A minibinder against a bacterial FMN-binding protein

The starting design was a helical minibinder of 75 residues that rested its first two helices, and the loop between them, against a bacterial FMN-binding protein.

Target sequence: MEGLHDIPIHDVDLSKVSDGVYEGNYETFPVSVTVEVSVKNGEITEIRLIRHINGQGKEAESVIGEVVENQTLQVDTVSGATYSSKVILLAVEDALKKGLT

Starting binder sequence: MSKEELERLARAFFTAALKEKPPSEEIIQLAAEVMEIIRESGDKEKIKEVYRRVLGIVDSEEVKRLYEEFVRLTN

This is the structural model for those sequences.
Amino acid sequence: MEGLHDIPIHDVDLSKVSDGVYEGNYETFPVSVTVEVSVKNGEITEIRLIRHINGQGKEAESVIGEVVENQTLQVDTVSGATYSSKVILLAVEDALKKGLT
Amino acid sequence: MSKEELERLARAFFTAALKEKPPSEEIIQLAAEVMEIIRESGDKEKIKEVYRRVLGIVDSEEVKRLYEEFVRLTN
């Protein structure tokens, strides 16, 4: 049986993600996240936080920034925001998987 | 008490506890812990222990009332 802390975040091979804007969702009470992830030429160009219920906005901006800057979902989470940050990363993973054709 | 009813009560409790902005990460993690306790065992005494930790973090009459109601319903 797995809780949120046991769920792995898998990197997605961005070279295999088609150009586009993809919506990703992840919900685990009390946090719910919806993001839009923009991909162009195998790069994440923008991540927009569309819905962020019961998460920490400051931590969300930091995690999103790290993903865009480093082009990977394998980013360090900020101390004290582990659950919120992980839900965001899982939502981004969900979005990128939709671009794998 | 069914796991479904425990979940309903937990959702009400943590909805009240998370009304302040920005929401406390500690309370978010405690909410996740209670949901896991409910899913795995439904152990009411462990749930009460977590609720008491929340009461040590928030100063809310609504949260305190919901805790007291839970204790009454589960004794």
């Amino acid at each position: 049986m797995e809780g949120l802390h046991d769920i792995p975040i898998h990197d997605v091979d961005l070279s295999k993600v088609s150009d586009g804007v993809y919506e990703g969702n992840y919900e685990t009470f009390p946090v719910s996240v919806t993001v839009e992830v923009s991909v162009k030429n195998g790069e994440i160009t923008e991540i927009r936080l569309i819905r962020h219920i019961n998460g920490q906005g400051k931590e969300a901006e930091s995690v999103i920034g790290e993903v865009v800057e480093n082009q990977t979902l394998q980013v360090d989470t900020v101390s004290g925001a582990t659950y919120s940050s992980k839900v965001i990363l899982l939502a981004v993973e969900d979005a990128l998987k939709k671009g794998l054709t | 008490m069914s796991k479904e009813e425990l979940e309903r009560l937990a959702r009400a409790f943590f909805t009240a506890a998370l009304k302040e902005k920005p929401p406390s990460e500690e309370i978010i993690q405690l909410a996740a812990e209670v949901m896991e306790i409910i899913r795995e065992s439904g152990d009411k005494e462990k749930i009460k222990e977590v609720y008491r930790r929340v009461l040590g973090i928030v100063d809310s009459e609504e949260v305190k009332r919901l805790y007291e109601e839970f204790v009454r319903l589960t004794n």

All structures and changes in binding described here were computed, and none was confirmed by measurement.

On the binder's first helix, R11 and F14 lay against target F29, and L18 against target P30 and N54, all loop residues. The binder's loop residue P23 touched target N54 and made a backbone hydrogen bond to Q56. On the second helix, E25 hydrogen-bonded to target S84 and the backbone of Y83. Binder I28 met target P30 and Y83, A31 met P30, A32 met Y83, and R39 reached target M1.

The first mutant carried F14R and E25Q, and its predicted binding dropped. The model could not place it reliably on the target. One swap put a charge where an aromatic ring had met target F29, and the other neutralized the carboxylate bonded to target Y83 and S84. Either could have been responsible.

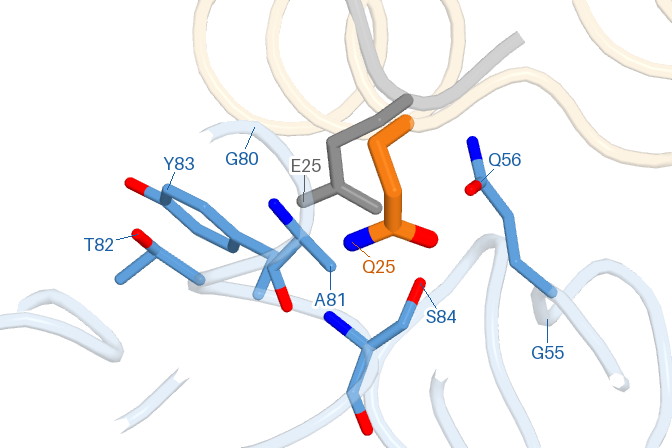
E25Q laid onto the earlier pose near target Q56, Y83 and S84, with the old side chain gray, the new one orange and target residues blue. Dashes in these pictures mark polar contacts in a single prediction; the text follows the consensus of the predictions, so the two can differ.

The binder was next altered by P23N, I28V and A32F, and its modelled grip tightened. N23 hydrogen-bonded through its backbone to target N54 and Q56, and also bonded to the backbone of N54; unlike proline, asparagine has donors in both backbone and side chain. The smaller V28 still met target P30 and Y83. F32 spread over target L4, T28, P30 and Y83, where alanine had reached only Y83. Binder E25 lost its hydrogen bonds. The gain could not be assigned to one swap, and all three were carried forward as the best design so far.

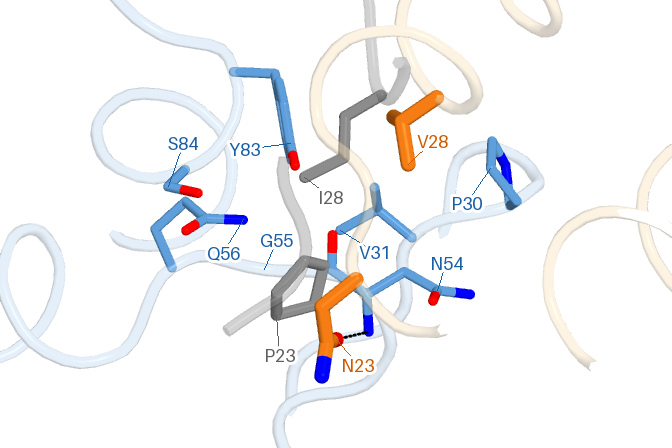
P23N and I28V among target P30, N54, Q56 and Y83.

The predicted effect of R11E, F32Y and R39Y together was strongly unfavorable, and no dependable bound arrangement emerged. The swaps reversed a charge beside target F29, added a hydroxyl to the ring lying against target P30 and Y83, and replaced the arginine near target M1. Their separate costs were unknown.

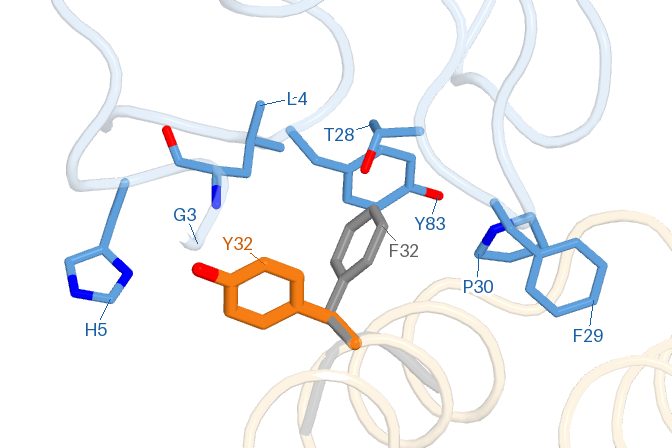
F32Y laid onto the earlier pose beside target T28, F29, P30 and Y83.

With R39H, computed binding fell. The arginine had only leaned against target M1, whereas histidine hydrogen-bonded to the M1 backbone and to D6 and touched G3. Binder E7 and E36 also picked up target M1 and H5, respectively, but binder V28 lost target Y83. Extra contacts at the target's N-terminus, a region that is often mobile, may have been poor compensation for a central one.

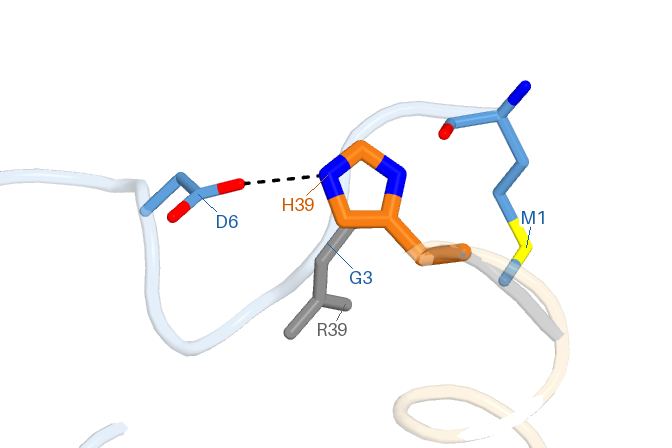
R39H with target M1, G3 and D6, the old binder laid onto the new pose.

Swapping in Q29V and E36G on the second helix strengthened the predicted grip. Neither position had been in steady contact with the target. Afterwards V29 just grazed target Y83 and G36 still had no lasting partner, so these contacts did not explain the gain. The mutant became the best design so far. In it, binder F32 lay against target T28, F29, P30, V31 and Y83, E25 rested on Y83, and R39 hydrogen-bonded to the M1 backbone.

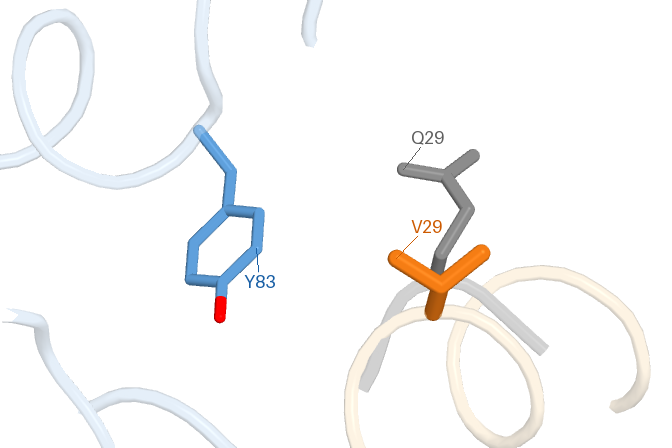
Q29V beside target Y83.

For R11L, L18K and E25V, the expected effect on binding was very unfavorable. The mutant had no trustworthy position on the target. Lysine brought a charge to the place where leucine had covered target P30 and N54, a plausible cost, but the side chains facing target F29 and Y83 had been shortened at the same time.

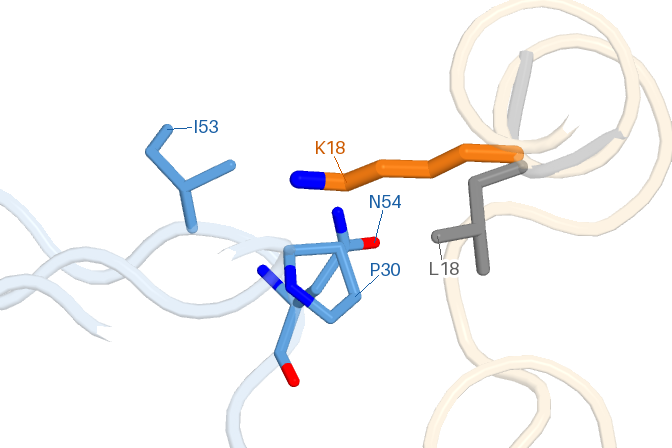
L18K laid onto the earlier pose near target P30, I53 and N54.

Predicted binding declined with E25Q and F32L. Q25 kept target Y83 and added Q56. L32 held only target P30 and Y83, giving up T28, F29 and V31. That shrinkage suggested that leucine could not cover the surface as a broad, flat ring did, though the two swaps were not separated.

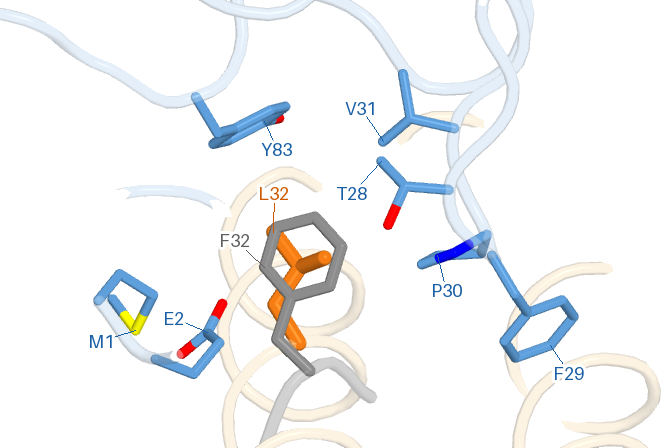
F32L with target T28, F29, P30, V31 and Y83.

Changing the first helix by L18I loosened the modelled hold. Isoleucine kept target P30 but lost N54, and binder N23 lost its hydrogen bonds to N54 too. Elsewhere, binder V29 gained target M1, and binder E40 came close to the like-charged target E2. Isoleucine is as large as leucine but branches nearer the backbone, so shape appeared to matter here, perhaps because leucine helped seat the neighboring loop.

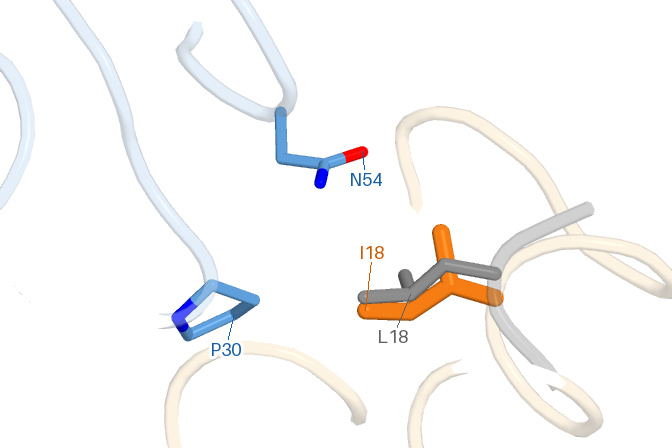
L18I beside target P30 and N54.

V28S was computed to be highly unfavorable, leaving the binder's placement uncertain. Valine had bridged target P30 and Y83 with a nonpolar side chain. Serine is smaller and polar, and probably left that space underfilled while burying a hydroxyl.

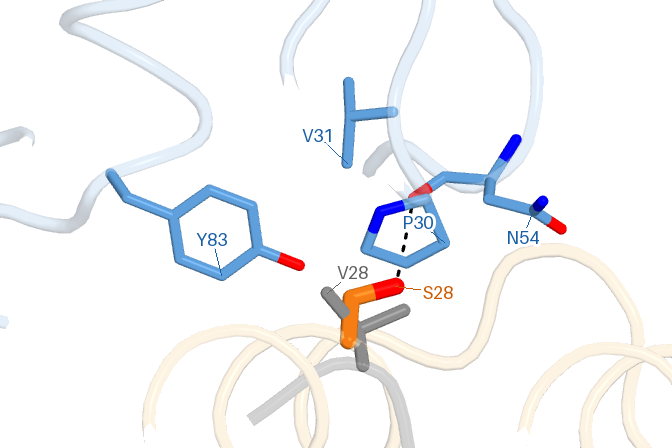
V28S among target P30, V31, N54 and Y83.

Given N23L, predicted binding dropped steeply. Asparagine's hydrogen bonds to target N54 and Q56 disappeared, and leucine only brushed target N54, G55 and Q56. Binder L18 also lost N54. This swap was made alone, and it suggested that the polar target loop needed a hydrogen-bonding partner more than extra hydrophobic bulk.

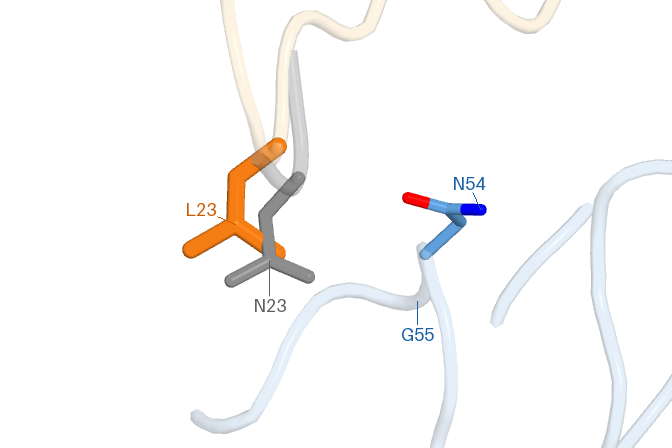
N23L next to target N54 and G55.

The binder was then given L18E and N23L together, and its expected grip was greatly weakened. No convincing complex was found. Both residues that had held target N54 were replaced, and a carboxylate now stood in for the leucine against target P30. Since N23L was already costly alone, the share of L18E was unclear.

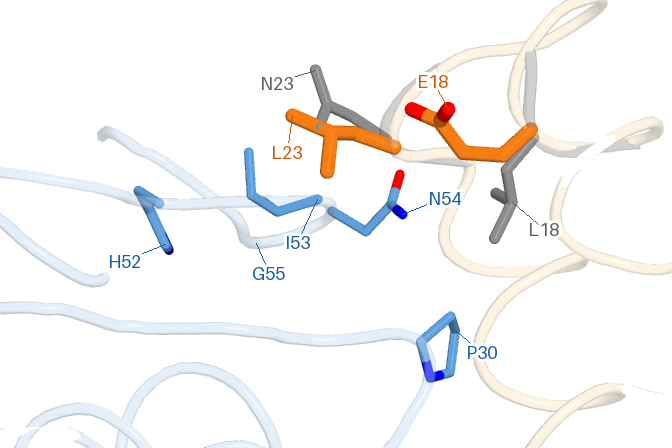
N23L and L18E laid onto the earlier pose near target P30, I53, N54 and G55.

The prediction for F32H was sharply unfavorable, with the binding mode unresolved. Histidine kept a flat ring, but a smaller and more polar one than the phenylalanine that had spanned target T28, F29, P30, V31 and Y83. Aromatic character alone apparently did not suffice on this largely nonpolar patch.

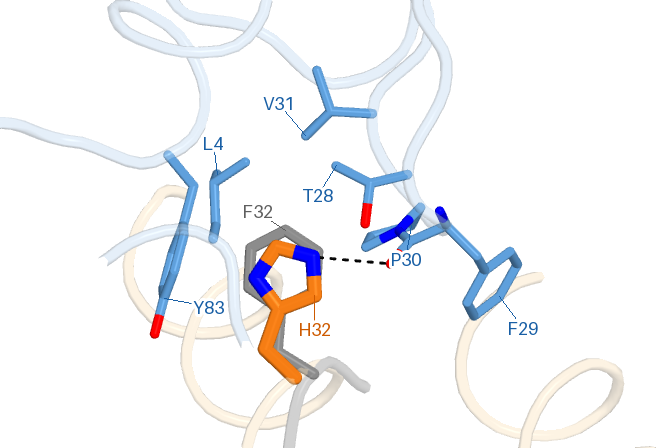
F32H with target T28, F29, P30, V31 and Y83.

Modelled binding fell a long way with L18Y, and the binder could not be positioned with any certainty. Tyrosine is longer and more rigid than leucine and may not have fitted against target P30 and N54. Taken with L18I, this pointed to a site particular about both size and shape.

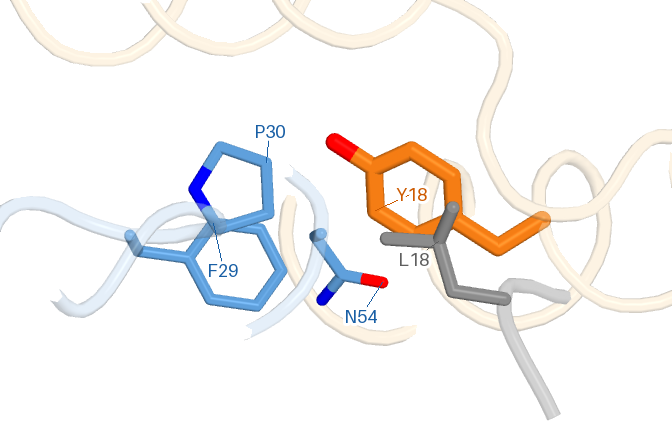
L18Y near target F29, P30 and N54.

Introducing R11F, E25W and R39V loosened the predicted grip severely, and no credible docked structure remained. Three charged residues, which had met target F29, Y83 and M1 respectively, all became hydrophobic. Tryptophan may have crowded target Y83, and valine's side chain could not replace arginine's hydrogen bond, but no single cause could be isolated.

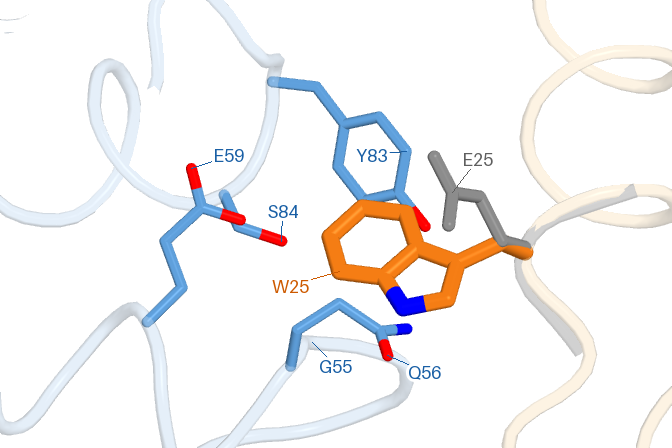
E25W laid onto the earlier pose near target Q56, E59, Y83 and S84.

The computed effect of F14W on binding was about neutral. Tryptophan lay against target F29 as phenylalanine had, and found no new partner. The position seemed to have room for a larger ring without profiting from it, and the best design so far kept F14.

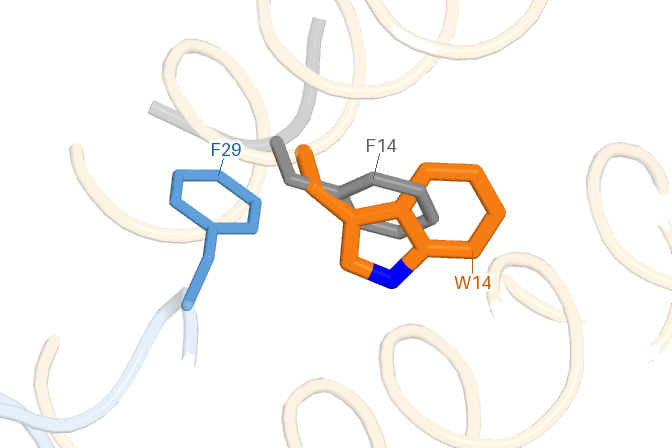
F14W against target F29.

With E25R, predicted binding rose. Glutamate had rested on target Y83 alone. Arginine kept that contact, added target Q56 and formed a salt bridge with E59, on a target helix. Its long stem could lie along the neighboring side chains while its positive tip reached an acid that glutamate would have repelled, which probably explained the gain. This mutant became the best design so far.

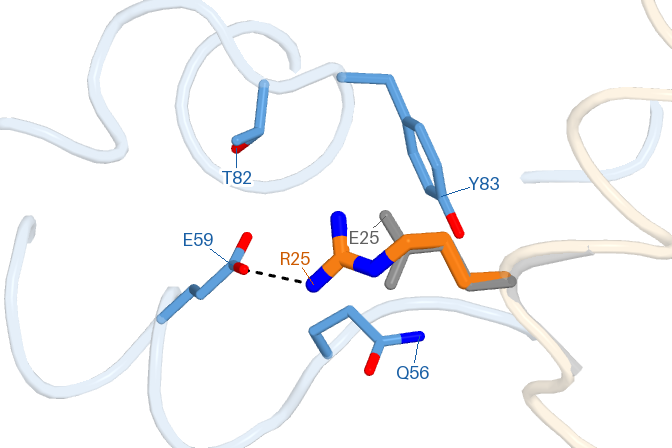
E25R with target Q56, E59, T82 and Y83.

The pair R11K and L18E weakened the modelled grip greatly, and the mutant did not settle reliably on the target. Lysine preserved the positive charge beside target F29, whereas glutamate replaced a nonpolar contact with target P30 and N54 by a charged group. L18E looked the likelier cause, but neither swap was tested alone.

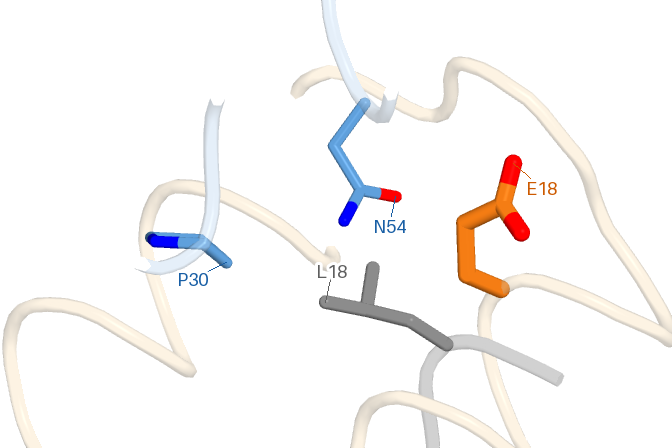
L18E beside target P30 and N54.

The best design overall was the E25R mutant, which differed from the start by P23N, E25R, I28V, Q29V, A32F and E36G. It was predicted to bind far better than the starting design, with a confidently modelled interface.

Final binder sequence: MSKEELERLARAFFTAALKEKPNSREIVVLAFEVMGIIRESGDKEKIKEVYRRVLGIVDSEEVKRLYEEFVRLTN

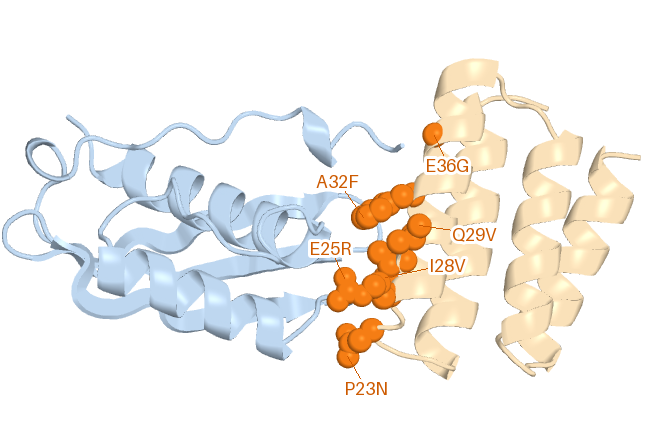
The whole final complex, with the target pale blue, the binder pale orange and the side chains that differ from the start as orange spheres.

The predictions favored a binder that covered target F29, P30 and Y83 with well-fitted, largely nonpolar side chains. That meant leucine at binder position 18, a small hydrophobic residue such as valine at 28, and phenylalanine at 32, with A31 also against target P30. Target F29 accepted either phenylalanine or tryptophan at binder position 14. Binder R11 lay beside it, but was only ever changed along with other residues. Beside this patch, the predictions favored polar partners: asparagine at binder position 23 for the target's N54 to Q56 loop, and arginine at 25 for target E59.

They disfavored serine at binder position 28, histidine at 32, leucine at 23, and isoleucine or tyrosine at 18. Every mutant with a charge at 18 also fared badly, though always alongside other swaps. Histidine at 39 added contacts at the target's N-terminus yet lowered predicted binding, so preserving the fit around target P30, N54 and Y83 appeared to matter more than extending the interface.